# Side-chain changes in a nanobody designed against a DUF302 protein

The nanobody covers a surface formed by the C-terminal helix and N-terminal strand of its target, a DUF302 domain-containing protein from Gammaproteobacteria. All structures and binding effects described here are computed, and none has been measured.

Target sequence: MYEFNLTLDLPFEQALEKVREALMSEHLGIVSEVDVQAIFKAKMDKDIPPYRILGACNPKLADRVLSVEPNAGTLLPCNLVLRDAGDDKTVVSFMDPVAVLGLSESAEVRAVAEEARDKLQRVVAGLGG

Starting nanobody: QVQLQESGGGLVQAGGSLRLSCAASERLNSRGYMGWFRQAPGREREFLAQIRWSSGSAYYAESVKDRTTISRDNAKNTVYLEMNNLNADDTGIYFCAAWQTGDGPTGEIKFYWGQGTQVTVSS

A model of the two together, with the target as the first chain:
């Protein structure tokens, strides 16, 4: 499976704040953000619940990947999704780095993938705990 | 549904050690993790250590890494926490946790918590 997810008992904006804090505590910076709700409204006049794609990056881990496989940037950053699930609940879905970076045959890229997964799973434990 | 049972808590002298165990009622899958947290009265739950079940790879909170060891026994579905050189700030309820991706169609994470075991450090 290419992702792992959990549901927070928080409305979307509060969940987003919690997720930002959890990522920062693990030294994951947000390097990109896509507001899909706003884009769908602007481009198609379509109303959807809040849906946000965040790109999370630890620069040291990214450097190790790109140093041995420059084109692996097509598999980066570690994207995650926050989406409103109704009833004051928000789903947070993380890209599984082992599944995605495991497409590489490089032992170093696969080792980074394991470290990244462990780091994201600590974020998950902090949010679920 | 995984049930977790902590044991090994109690009264410990300052400078002493604790050894906690946590038995899981079922085997974790290859994507599973177990960990230890603690909570002092009036404080938030604090992460202490995590272990990746498949490999035994461990990670520790910076504040305790110099005196803490997490380990596992695959045959017993049991995780252990050893912590040395205890002081009064180590008093609290220690919780075992397990989390893993379920067998469903998505990567939904299932969380399981033990009831906690009290550790009290006397001076």
């Amino acid at each position: 499976m290419y992702e792992f997810n959990l549901t927070l008992d928080l409305p979307f904006e509060q969940a987003l704040e919690k997720v930002r804090e959890a990522l920062m505590s693990e030294h994951l910076g947000i390097v990109s953000e896509v507001d899909v709700q706003a884009i769908f409204k602007a481009k198609m006049d379509k109303d959807i619940p809040p849906y946000r794609i965040l790109g999370a990056c630890n620069p040291k881990l990214a450097d190790r990947v790109l140093s041995v496989e420059p084109n692996a940037g097509t598999l980066l950053p570690c994207n995650l999704v926050l989406r409103d699930a109704g009833d004051d609940k928000t789903v947070v879905s993380f890209m599984d780095p082992v599944a995605v970076l495991g497409l590489s045959e490089s032992a170093e890229v696969r080792a980074v993938a394991e470290e990244a997964r462990d780091k994201l799973q600590r974020v998950v434990a902090g949010l679920g705990g | 549904q995984v049930q977790l049972q902590e044991s090994g808590g109690g009264l410990v002298q300052a400078g002493g050690s604790l050894r906690l165990s946590c038995a899981a009622s079922e085997r974790l899958n290859s994507r599973g993790y177990m960990g230890w947290f603690r909570q002092a009265p009036g404080r938030e739950r604090e992460f202490l250590a995590q272990i990746r079940w498949s490999s035994g790879s461990a990670y520790y909170a910076e504040s305790v890494k110099d005196r803490t060891t997490i380990s596992r026994d695959n045959a017993k579905n049991t995780v252990y926490l050893e912590m040395n050189n205890l002081n009064a700030d180590d008093t609290g309820i220690y919780f075992c946790a397990a989390w893993q991706t379920g067998d469903g169609p998505t990567g939904e994470i299932k969380f399981y918590w033990g009831q906690g075991t009290q550790v009290t450090v006397s001076s």

Residues are numbered sequentially along each chain, without an antibody numbering scheme. Every change is made in the binder, on the best design so far.

## 1. Gly107 to Leu and Glu108 to Lys

In CDR3, the backbone of Gly107 hydrogen-bonds to target Glu3 and Asn5, while Glu108 only grazes Asn5. The modeled complex suggests that the pair of changes greatly loosens binding. No reliable pose emerges. A side chain at 107 may crowd the backbone pairing, but the charge reversal at 108 could also contribute.

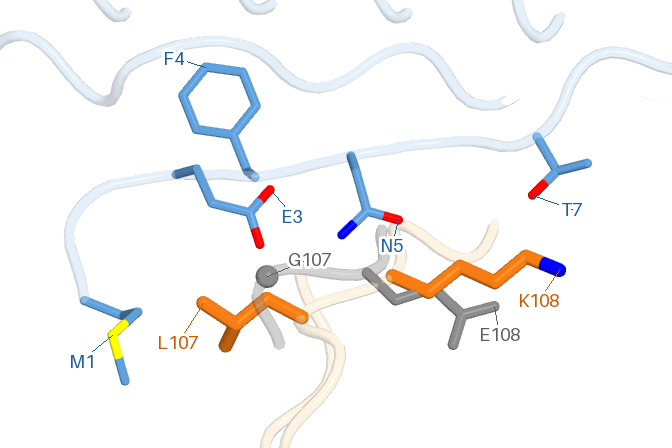
Gly107 to Leu and Glu108 to Lys near target Glu3, Phe4 and Asn5, with old side chains gray, new ones orange and target residues blue. Dashes in these pictures mark polar contacts in a single prediction; a bond that most other predictions lack is treated as absent in the text.

## 2. Tyr33 to Lys

Tyr33 in CDR1 hydrogen-bonds to target Asp118 and rests against it and Gln121. In simulations, the Lys variant binds far less favorably than the best design so far. Its placement is uncertain. A charge complementary to Asp118 apparently cannot replace the ring and hydroxyl.

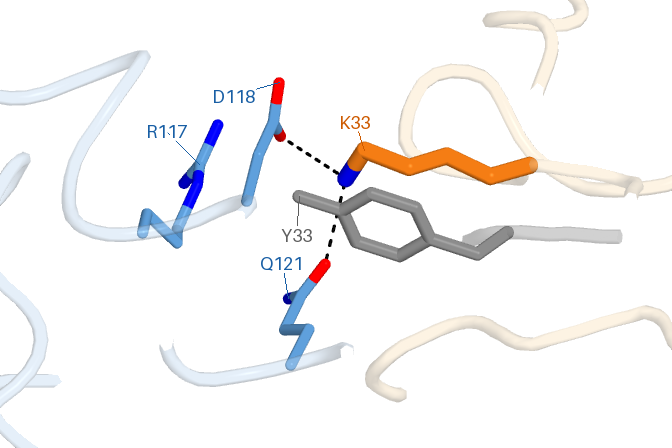
Tyr33 to Lys beside target Arg117, Asp118 and Gln121.

## 3. Ile109 to Leu

Ile109 in CDR3 contacts target Phe4, Asn5 and Val124, and pairs its backbone with Asn5. The change to Leu is predicted to be roughly neutral for affinity. Leu keeps these interactions, although binder Phe111 loses touch with target Ala125. Either aliphatic shape seems to fit, and Ile stays.

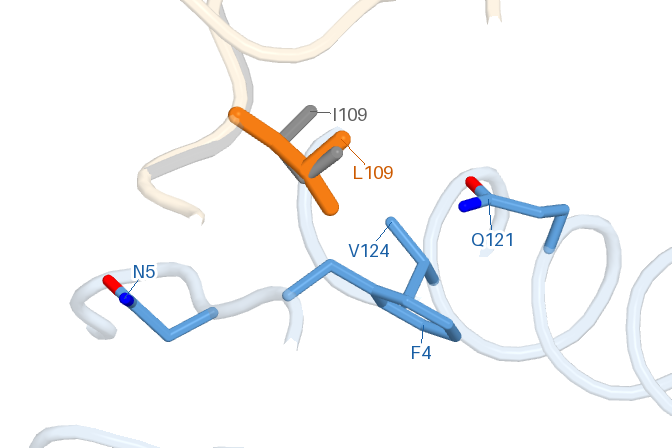
Ile109 to Leu among target Phe4, Asn5, Gln121 and Val124.

## 4. Tyr59 to Met

Tyr59 in CDR2 lies against target Arg122. The Met variant performs better in the model than the best design so far. Met reaches target Asp118 and Lys119 as well as Arg122, probably because its flexible chain settles along the nonpolar parts of these charged residues. Met59 is carried forward.

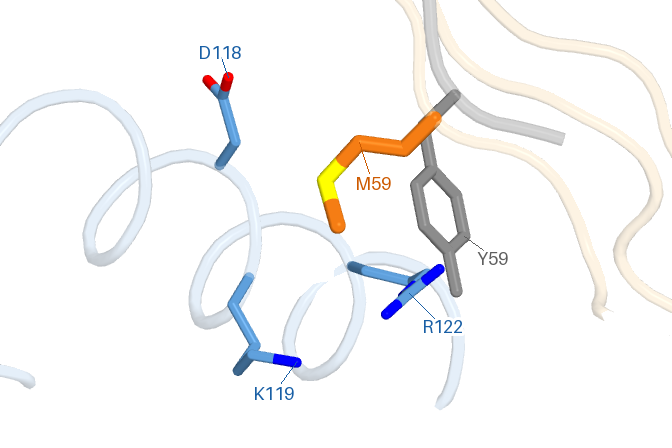
Tyr59 to Met beside target Asp118, Lys119 and Arg122.

## 5. Gly107 to Val and Phe111 to Leu

Gly107 bonds through its backbone to the target strand, and Phe111 covers target Val124, Ala125 and Gly128. With both changes, the binder is expected to bind much less strongly. The model cannot place it with confidence. Crowding at 107 is again plausible, as is reduced coverage of the helix by Leu, and the effects cannot be separated.

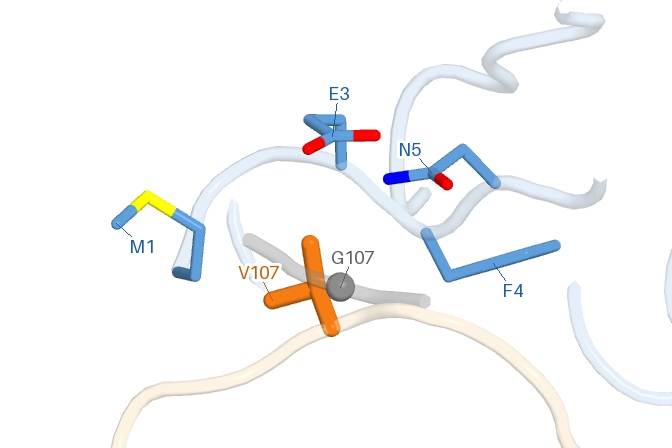
Gly107 to Val near target Glu3, Phe4 and Asn5.

## 6. Arg52 to Asn and Thr101 to Ile

Arg52 in CDR2 forms salt bridges with target Glu114 and Asp118 but sits near the like-charged Arg117. Thr101 in CDR3 brushes target Phe4. Given both changes, the binder will likely bind better, according to the model. Asn52 hydrogen-bonds to Asp118, Ile101 settles against Phe4, and binder Ile109 gains contact with target Asn5. Relief of repulsion, added hydrophobic contact or both may outweigh the lost salt bridges. Both changes are kept.

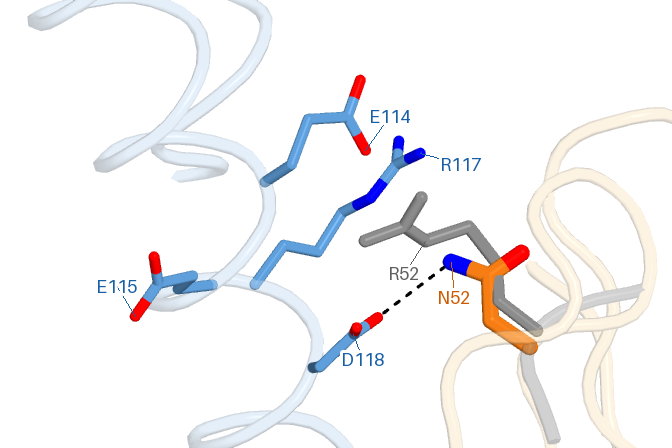
Arg52 to Asn near target Glu114, Arg117 and Asp118.

## 7. Phe111 to Trp

Phe111 rests on target Val124, Ala125 and Gly128, at the end of the helix. The modeled complex suggests that Trp tightens binding. It keeps Val124 and Gly128 but leaves Ala125, while binder framework residue Phe37 gains contact with target Gly129. The broader ring may better cover this patch of small residues. Trp111 is carried forward.

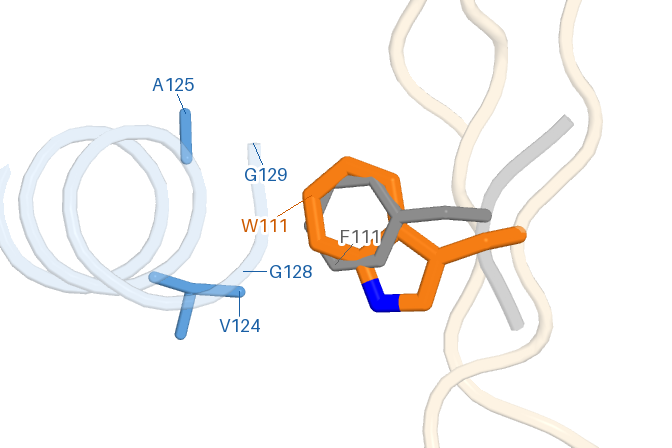
Phe111 to Trp beside target Val124, Ala125, Gly128 and Gly129.

## 8. Ser57 to His

Ser57 in CDR2 hydrogen-bonds to target Asp118. In simulations, the His variant binds about as favorably as the best design so far. His makes the same bond, which may explain the similarity. Ser stays.

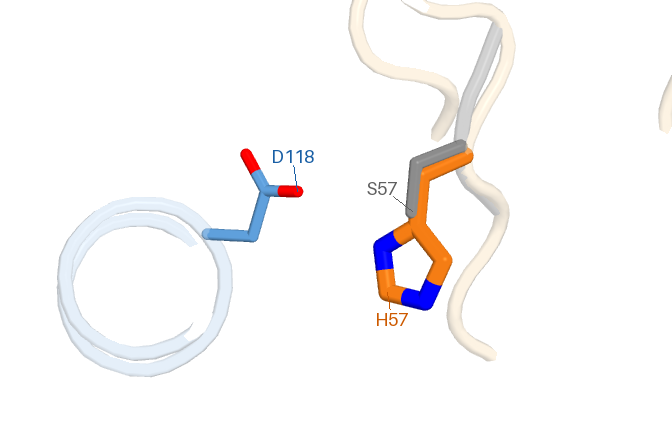
Ser57 to His beside target Asp118.

## 9. Tyr33 to Leu and Ile101 to His

Tyr33 engages target Asp118 and Gln121, and Ile101 leans on target Phe4. Together, the changes are predicted to reduce affinity sharply. No dependable pose is found. Leu cannot donate a side-chain hydrogen bond, and His brings polarity to a hydrophobic contact, so either could be responsible.

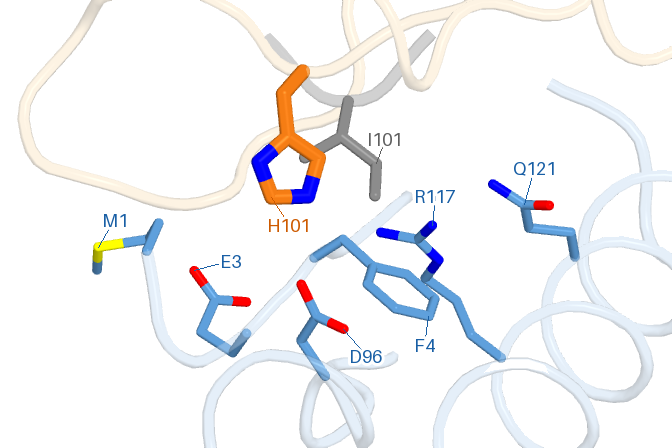
Ile101 to His near target Phe4, Asp96, Arg117 and Gln121.

## 10. Met59 to Tyr

Met59 spans target Asp118, Lys119 and Arg122. With the original Tyr restored, the design performs far worse in the model. Tyr touches only Arg122. Binder Tyr33 also loses its packing against Asp118, Phe47 leaves Arg122, and Gln50 loses its hydrogen bond to the Asp118 backbone. The rigid ring may disturb how its neighbors sit on the helix.

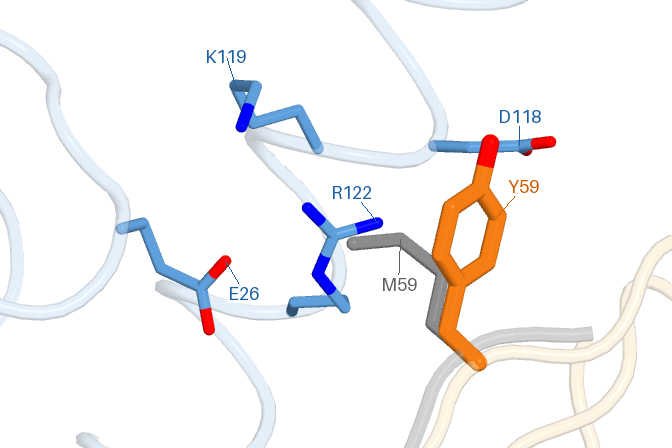
Met59 to Tyr near target Asp118, Lys119 and Arg122.

## 11. Tyr33 to Asp

Tyr33 lies over target Gln121 and bonds to Asp118. With Asp here, the binder is expected to bind much less strongly. Asp33 scarcely reaches Gln121. Binder Gln50 loses its bond to the Asp118 backbone, and Phe37 and Arg45 disengage from target Gly129. Binder Arg31 gains a salt bridge with target Asp96 but approaches the like-charged Arg117. A short acid probably leaves a gap and repels Asp118.

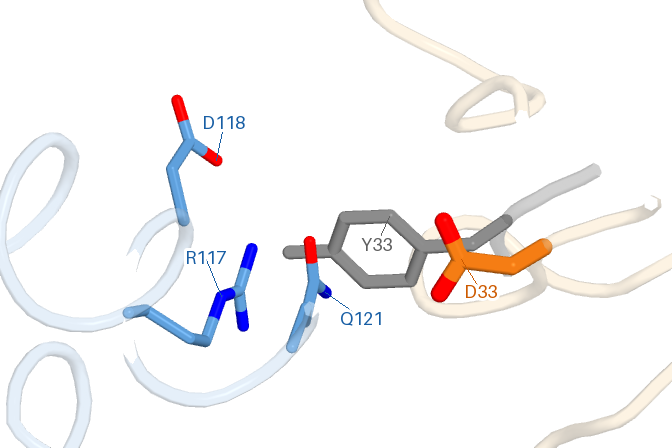
Tyr33 to Asp beside target Arg117, Asp118 and Gln121.

## 12. Pro105 to Arg and Thr106 to Arg

In CDR3, Pro105 lightly touches target Met1, and Thr106 hydrogen-bonds to target Asn5. Given both arginines, the binder will likely bind worse, according to the model. Arg105 still only skims Met1, while Arg106 loses the bond and nears target Arg83. The lost bond, charge repulsion or a looser loop without proline could each contribute.

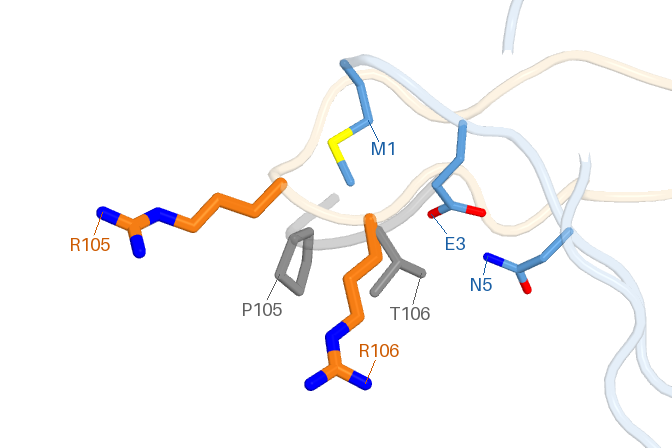
Pro105 to Arg and Thr106 to Arg near target Met1, Glu3 and Asn5.

## 13. Asn52 to Arg and Ser57 to Tyr

Asn52 and Ser57 both hydrogen-bond to target Asp118. The modeled complex suggests that these changes loosen binding greatly. Arg52 regains salt bridges with target Glu114 and Asp118, while Tyr57 presses against Asp118 without bonding to it. The bulky pair may crowd this site, though the contacts do not clearly explain so large a loss.

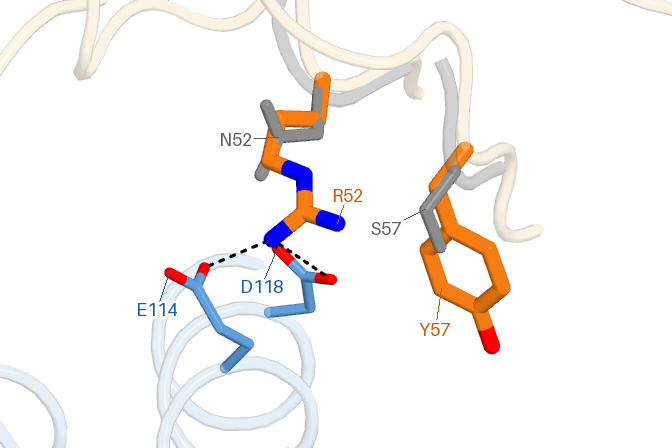
Asn52 to Arg and Ser57 to Tyr near target Glu114 and Asp118.

## 14. Tyr33 to Ile

Tyr33 offers its hydroxyl to target Asp118 and its ring to Asp118 and Gln121. In simulations, the Ile variant binds far less favorably. Ile keeps only Gln121. Binder Trp99 loses its hydrogen bond to Gln121, Phe37 leaves target Ala125, and Arg45 releases the Gly129 backbone. Hydrophobicity alone appears insufficient here.

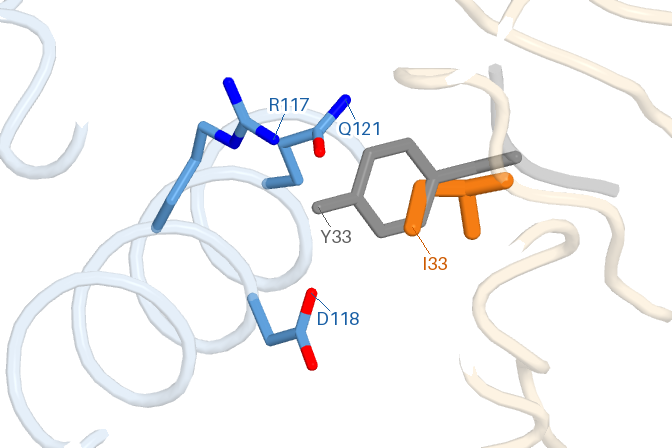
Tyr33 to Ile beside target Arg117, Asp118 and Gln121.

## 15. Tyr33 to Trp

Tyr33 both bonds to target Asp118 and nestles against it and Gln121. The change to Trp is predicted to reduce affinity, though less severely than the other replacements here. Trp keeps the hydrogen bond but now lies against target Arg117 and Gln121, and binder Trp111 gains contact with target Ala125. An aromatic donor seems to preserve part of the role of Tyr, with the larger ring fitting less well.

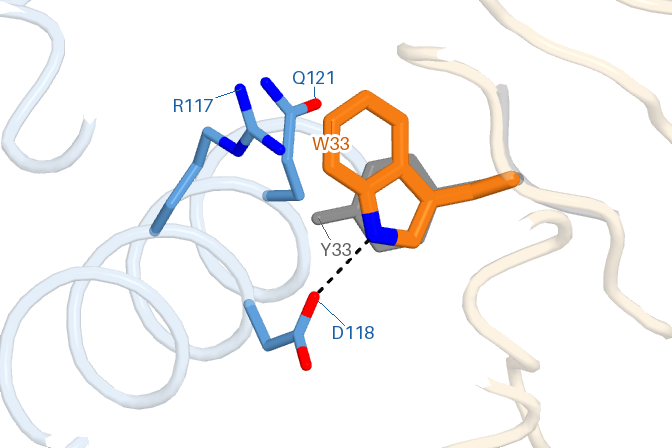
Tyr33 to Trp beside target Arg117, Asp118 and Gln121.

## The resulting design

The best design overall comes from step 7 and carries Arg52 to Asn, Tyr59 to Met, Thr101 to Ile and Phe111 to Trp. It is predicted to bind far better than the starting nanobody, with a confidently modeled interface.

Final nanobody: QVQLQESGGGLVQAGGSLRLSCAASERLNSRGYMGWFRQAPGREREFLAQINWSSGSAMYAESVKDRTTISRDNAKNTVYLEMNNLNADDTGIYFCAAWQIGDGPTGEIKWYWGQGTQVTVSS

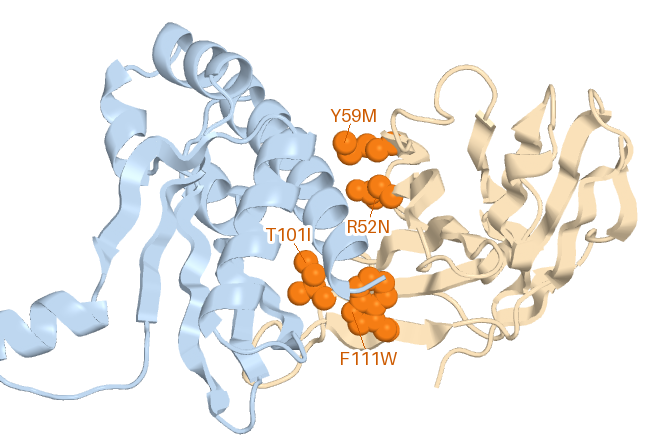
The final complex, with the target pale blue, the binder pale orange and side chains that differ from the start as orange spheres.

## What the predictions favor

On the helix, the predictions favor neutral hydrogen-bond donors around target Asp118: binder Tyr33, Gln50, Asn52, and Ser or His at 57. Tyr outperforms every replacement tried at 33. Flexible Met suits position 59, along target Lys119 and Arg122, and Trp suits 111, over target Val124 and Gly128. Binder Trp99 and framework residues Phe37, Arg45, Phe47 and Trp113 complete the modeled helix-side contacts but are not varied.

Along the target strand, the favored design keeps the backbone pairing of binder Gly107 and Ile109 with target Asn5, and Leu serves about equally at 109. Thr106 bonds to Asn5, and hydrophobic Ile101 meets target Phe4, although its benefit is not separated from that of Asn52.

The predictions argue against charged or aliphatic residues at 33 and against Tyr at 59. On the weaker evidence of paired changes, they also discourage a side chain at 107, arginines at 105 and 106, and Arg52 combined with Tyr57.